Q: The target is a RelE/StbE family addiction module toxin from Neisseriaceae.

Its sequence: MQINWSEQALSEVENIVNYIAEHNVVAALEMDDLIRNSVMILKQMPRAGRYGRVANTRELVIHRNYIVIYEIGLDSITILNVKHASQKYP

The starting minibinder: MEEEILKAAKEGKIELALDLMIQEIVEFPKRTGKRSTKAINKYLNKLLLKLRAEAGWSAEEVKEFYKRYLEKAAEKGIYDEKTGKYIFEQ

Folding the sequences together gives this model.
């Protein structure tokens, strides 16, 4: 099971980390680690996330503040977005 | 200089990587005109994330490198540990 990151999801992680790092770079690095480690859990547990608001997607709640939006393919999981839990989407 | 920092980090030349990081942070406001601590931290965070991603460092290794960077930056008089600000502001 391979993890593929969309460009949008990578950009969203960078933005989250930059936002936190304005006040606490250590906390930013810890959040980056938490996001990436949580995504790696999907290799073993692809259905761990709840069904998403968009068809054929799922949501993994990483921390009470962040959601990973992803879809399950044949041999891969694609990370579509990483959003703050309060953000509206789609 | 970003590539030189990554190369030094991958080769385990930590003192060289620290010196190169300091040099890059000193040059950033001169090159870009962005002098605020917020802008400098945004750039520093990008470089630290690259160390994690591209040099294969753990979060703990990046945190230790960052701690040593701050100590060296303070010793050189470019960073004020009491205020958390760089001298380039204003």
């Amino acid at each position: 099971m391979q993890i593929n990151w969309s460009e949008q999801a990578l950009s969203e992680v960078e933005n989250i980390v930059n936002y936190i790092a304005e006040h606490n770079v250590v906390a930013a690095l810890e959040m980056d680690d938490l996001i990436r480690n949580s995504v790696m859990i999907l290799k073993q547990m692809p259905r761990a996330g709840r069904y998403g608001r968009v068809a054929n997607t799922r949501e993994l709640v990483i921390h009470r503040n962040y959601i990973v939006i992803y879809e399950i393919g044949l041999d891969s999981i694609t990370i579509l977005n990483v959003k703050h839990a309060s953000q509206k989407y789609p | 200089m970003e590539e030189e920092i990554l190369k030094a980090a991958k080769e385990g030349k930590i003192e060289l990587a620290l010196d190169l990081m300091i040099q890059e942070i000193v040059e950033f406001p001169k090159r870009t005109g962005k002098r605020s601590t917020k802008a400098i931290n945004k750039y520093l965070n990008k470089l630290l994330l690259k160390l994690r991603a591209e040099a294969g460092w753990s979060a703990e290794e990046v945190k230790e490198f960052y701690k040593r960077y701050l100590e060296k930056a303070a010793e050189k008089g470019i960073y004020d540990e009491k205020t958390g600000k760089y001298i380039f502001e204003q």

All structures and effects on binding here are computed rather than measured.

The first trial swaps N to F at position 41, in the binder's third helix. Is that likely to make it stickier?

A: No, likely less sticky. Neither version is placed reliably on the target, so contacts cannot explain why. The starting design remains the template, the best design so far, on which each swap is made.

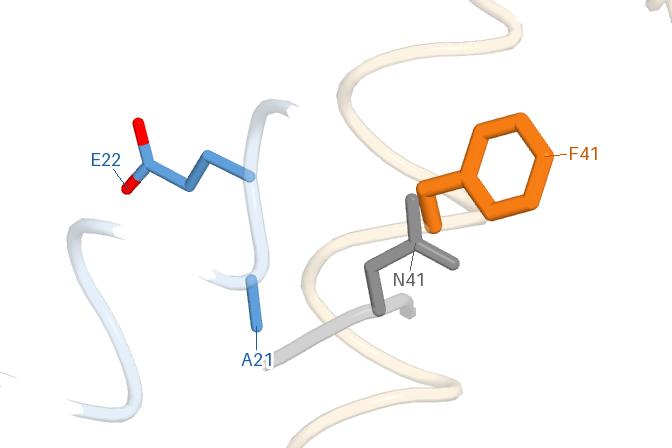
N to F at position 41 with target A21 and E22, showing the old side chain in gray, the new in orange and target residues in blue. In every panel, a dashed line is a polar contact in that particular model; some don't hold up in repeat predictions, and the text doesn't count them.

Q: Next is Y to L at position 43, also in helix 3, with no trustworthy contacts to go on. What is the predicted effect on binding?

A: None. The binder's placement is still uncertain, and the template keeps Y43.

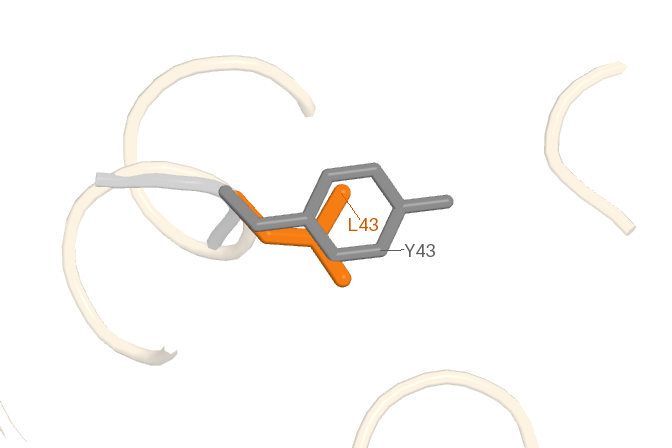
Y to L at position 43, with the old binder overlaid on the new pose and no target residue near enough to draw.

Q: If a variant with K to E at position 63, in helix 4, were built, would it beat the template?

A: Probably not; it is predicted to fall short. The swap reverses a charge, but neither residue has an identifiable partner in these uncertain structures.

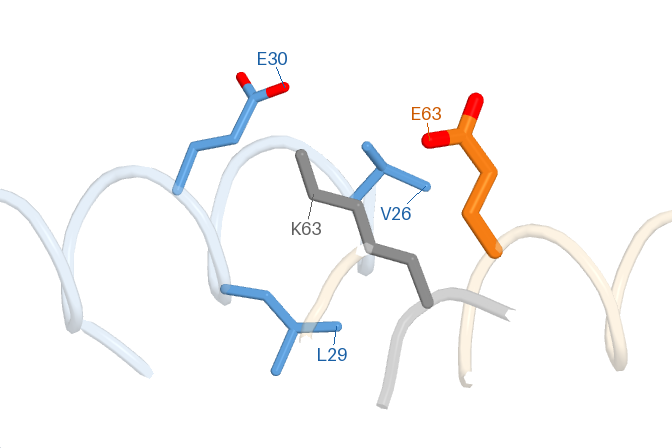
K to E at position 63, with target V26, L29 and E30.

Q: How would binding shift with L to E at position 48, in helix 3, and Y to Q at position 66, in helix 4?

A: It is expected to weaken. No dependable arrangement emerges. Both swaps remove hydrophobic surface, which may matter, but neither can be blamed alone.

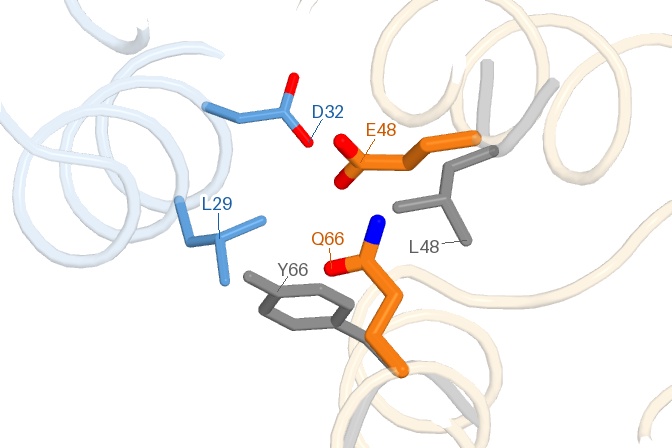
Y to Q at position 66 and L to E at position 48, with target L29 and D32 and the old binder overlaid on the new pose.

Q: True or false: N to L at position 45, in helix 3, together with Y to K at position 66, makes a weaker binder.

A: True, it is predicted to be weaker. The model still cannot settle where the binder sits, so the cause is unclear.

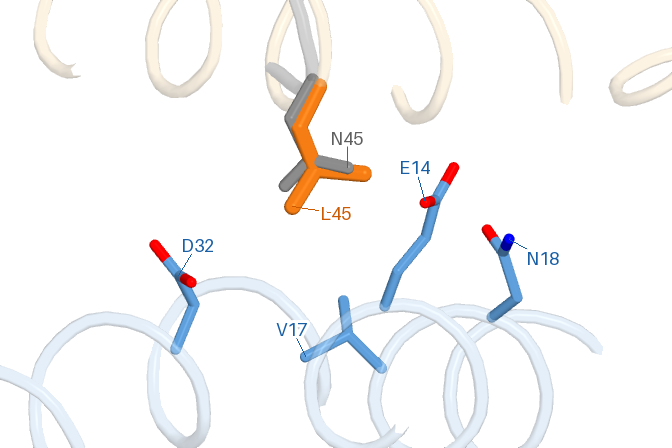
N to L at position 45, with target E14, V17, N18 and D32 and the old binder overlaid on the new pose.

Q: Is N to F at position 41 likely to make the binder stickier when joined by A to H at position 59, in helix 4?

A: No, the pair is predicted to be less sticky, and its placement is unresolved. F41 also lost ground alone, so this says little about H59.

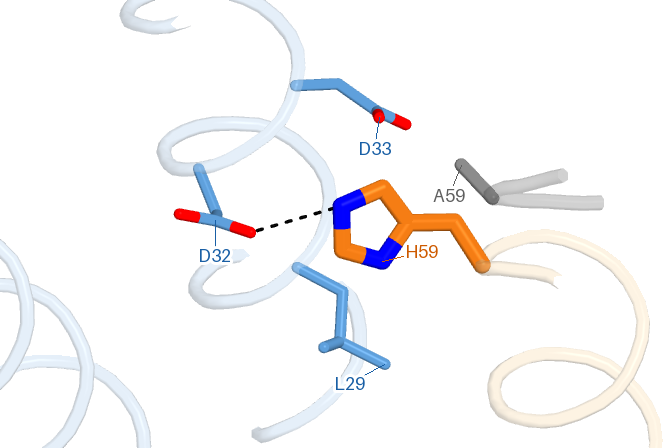
A to H at position 59, with target L29, D32 and D33.

Q: What verdict describes the predicted effect of L to E at position 49, in helix 3, plus K to E at position 63?

A: Decline. There are no reliable contacts to interpret, and since E63 was unfavorable alone, the part played by E49 is unknown.

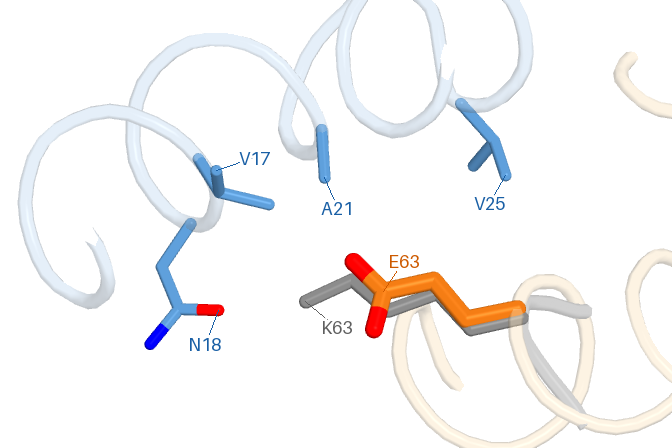
K to E at position 63, with target V17, N18, A21 and V25 and the old binder overlaid on the new pose.

Q: Suppose the binder carried A to S at position 59 and Y to W at position 66, both in helix 4. Would it beat the template?

A: Most likely, yes, and the model now places it with confidence. Binder S59 hydrogen-bonds to target D33, while W66 rests against target V25. A hydroxyl suits a carboxylate and a broad ring suits a valine, so either could be responsible. Both swaps enter the template.

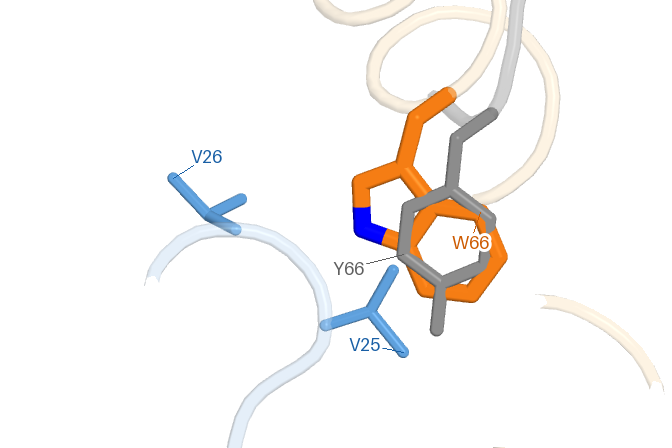
Y to W at position 66, with target V25 and V26.

Q: Binder K63 now lies against target E30. How would binding shift with K to Y at position 63?

A: It is predicted to weaken sharply, and the binder loses its well-defined placement. A positive charge beside E30 is probably important, which would also fit the earlier decline with glutamate here. K63 stays.

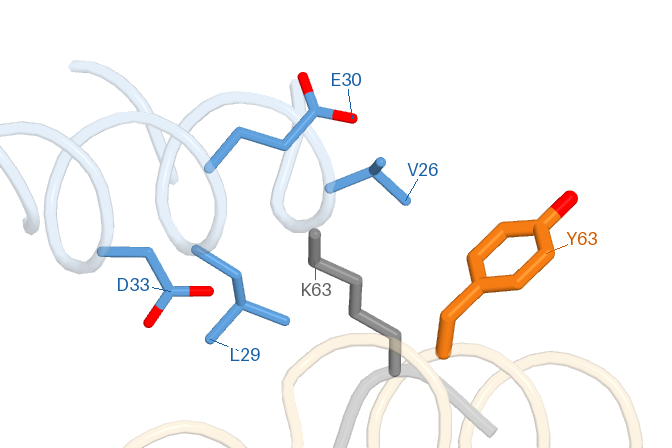
K to Y at position 63, with target V26, L29, E30 and D33.

Q: Binder A53, in helix 3, makes no consistent contact with the target. True or false: A to D at position 53 weakens binding.

A: False, predicted binding becomes stronger. D53 has no lasting target partner either, so contacts do not explain the gain. It joins the template.

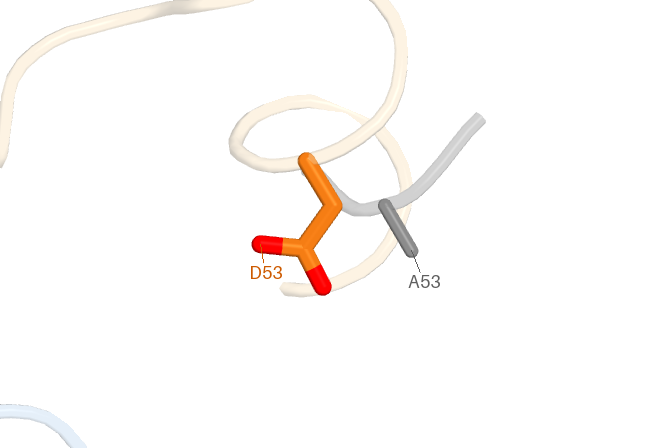
A to D at position 53, with no target residue near enough to draw.

Q: In helix 3, K42 lies against target N18 and forms a salt bridge with E22, while binder N45 touches target A21. Are K to A at position 42 and N to E at position 45 likely to make the binder stickier?

A: No, predicted binding is about unchanged. A42 only grazes target N18, A21 and E22, and the salt bridge is gone, while E45 reaches target V17, A21 and A28. The wider packing may offset the lost charge pair, though the two effects are not separated. Neither swap is kept.

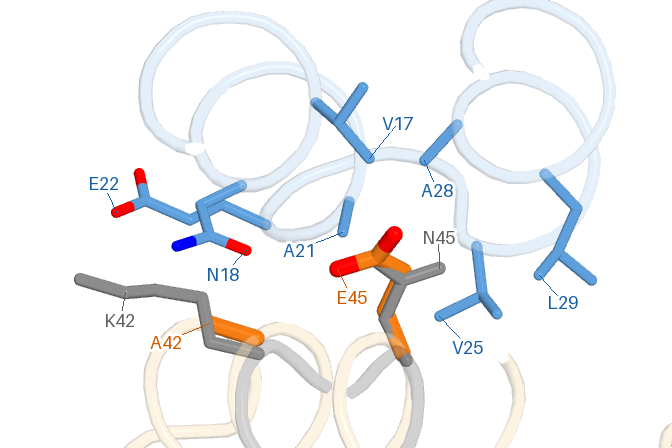
N to E at position 45 and K to A at position 42, with target V17, N18, A21, E22, V25, A28 and L29.

Q: That leaves N45 against target A21. What is the predicted consequence of N to F at position 45?

A: Improvement. The ring covers target V17, A21, A28 and L29, a hydrophobic patch that plausibly suits it better than a small polar amide. The gain comes even though binder L48 loses contact with target L29, and binder L49 with target L29 and D32. F45 is carried forward.

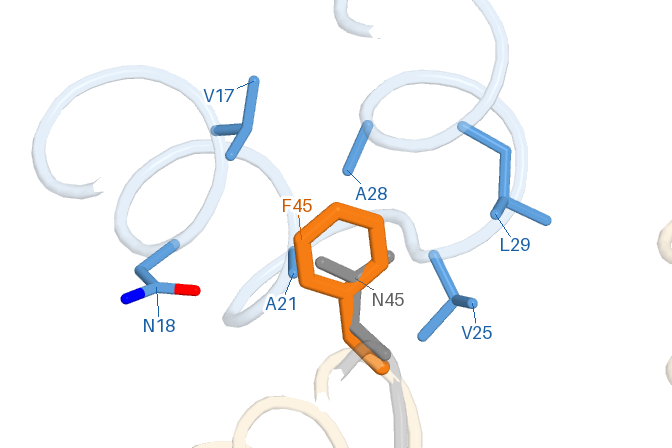
N to F at position 45, with target V17, N18, A21, V25, A28 and L29.

Q: With F45 on that patch, would a variant built with F to H at position 45 beat the template?

A: Probably not; it is expected to fall short. H45 touches the same target residues plus V25, and binder L48 regains target L29. Histidine is more polar, however, and probably pays more to leave water for a greasy surface. The chemistry of a contact seems to matter more than its reach, and F45 stays.

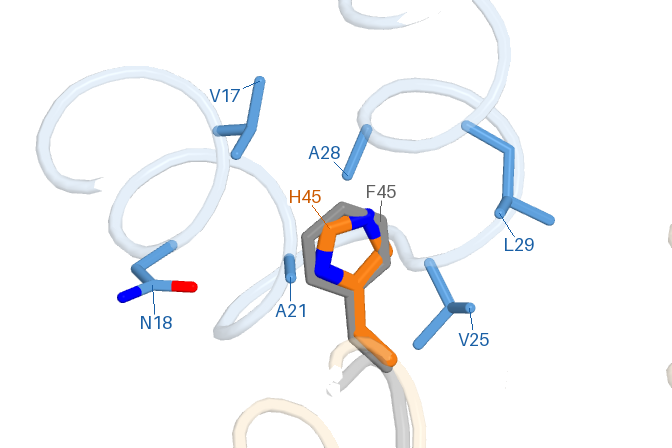
F to H at position 45, with target V17, N18, A21, V25, A28 and L29.

Q: Binder S59 hydrogen-bonds to target D33. How would binding shift with S to K at position 59?

A: By prediction, it would hardly shift. K59 forms salt bridges with target E30 and D33, but binder K63 no longer rests on E30. The two lysines may compete for that acid, leaving little net gain. The template keeps S59.

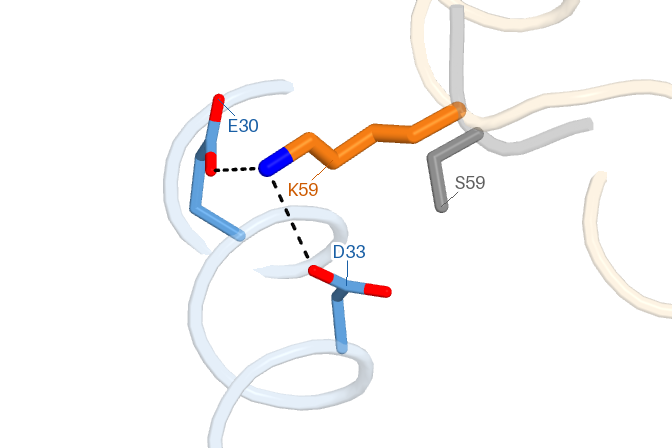
S to K at position 59, with target E30 and D33.

Q: Binder N41 hydrogen-bonds to the backbone of target E22 and sits against E22 and V25. True or false: N to G at position 41 makes a weaker binder.

A: True, modelled binding is weaker. G41 merely brushes target A21 and V25, although binder L48 picks up target L29. The lost hydrogen bond and packing are a likely cause, and glycine may also loosen the helix. Phenylalanine, unfavorable here earlier, cannot make that bond either. N41 stays.

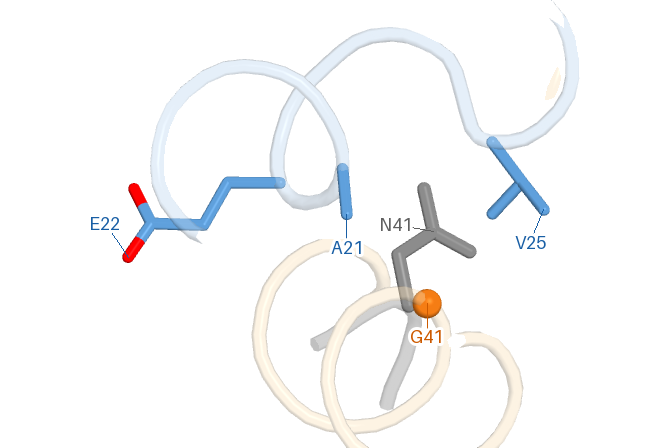
N to G at position 41, with target A21, E22 and V25.

Q: Binder W66 rests on target V25, and E81, in a binder loop, has no regular target partner. Are W to Y at position 66 and E to F at position 81 likely to make it stickier?

A: No, predicted binding stays about level, and neither is kept. Y66 meets target V25 and V26, while F81 finds no stable contact. Binder L48 and R52 also gain packing against target L29 and R36, respectively. Either aromatic seems to serve at 66, hinting that S59 mattered in the earlier paired gain, though the accompanying swap leaves that uncertain.

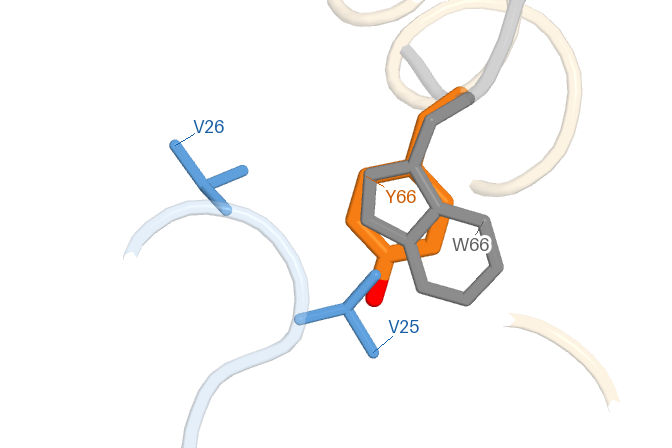
W to Y at position 66, with target V25 and V26.

Q: Binder K46, in helix 3, only skims target N18. What does K to Q at position 46 do to predicted binding?

A: Nothing. Q46 hydrogen-bonds to target N18 and binder F45 adds contact with target V25, but binder K42 loses its packing against target E22. These changes may cancel, and an exposed hydrogen bond often just replaces one with water. K46 stays.

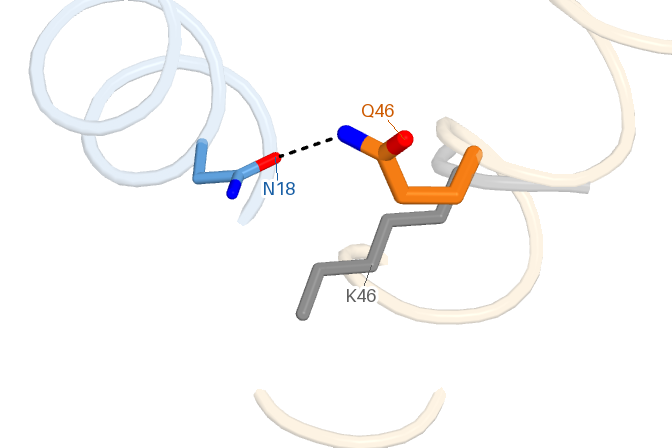
K to Q at position 46, with target N18.

Q: Which design comes out best overall?

A: The one with N to F at position 45, A to D at position 53, A to S at position 59 and Y to W at position 66. It is predicted to bind far better than the start, with a confidently modelled interface.

Its sequence: MEEEILKAAKEGKIELALDLMIQEIVEFPKRTGKRSTKAINKYLFKLLLKLRDEAGWSSEEVKEFWKRYLEKAAEKGIYDEKTGKYIFEQ

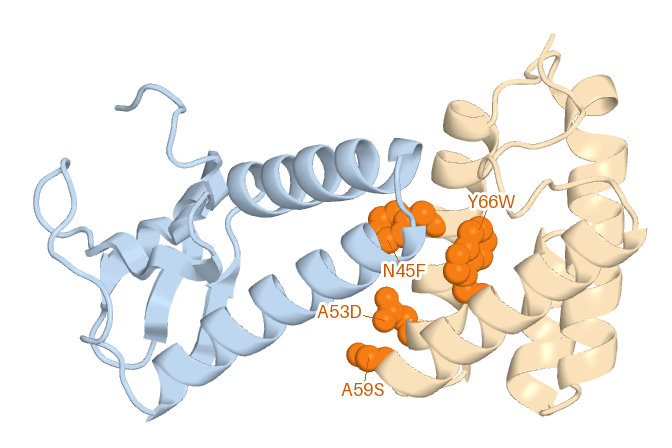
The whole final complex, with the target in pale blue, the binder in pale orange and side chains that differ from the start as orange spheres.

Q: What does this target want from a binder?

A: The predictions favor covering its helical hydrophobic patch and pairing with the acids around it. That means a nonpolar ring at binder position 45, over target V17, A21, A28 and L29, supported by binder V62 on target L29 and an aromatic at 66 on target V25.

At one edge, they favor binder N41 for its hydrogen bond to the backbone of target E22, with binder K38 against target E22 and H23, and binder K42 forming a salt bridge to E22. At the other, they favor binder K63 paired with target E30, and serine or lysine at 59 for target D33. Binder R52 bridges to target D32 and D33, despite the like charge of target R36 nearby. The roles of K38, R52 and V62 rest on modelled contacts alone, while D53 is favored for no visible reason.

The predictions argue against glutamate or tyrosine in place of K63, glycine or phenylalanine in place of N41, and a polar ring at 45. They also give little reward for a new polar contact that comes at the cost of a neighbor's.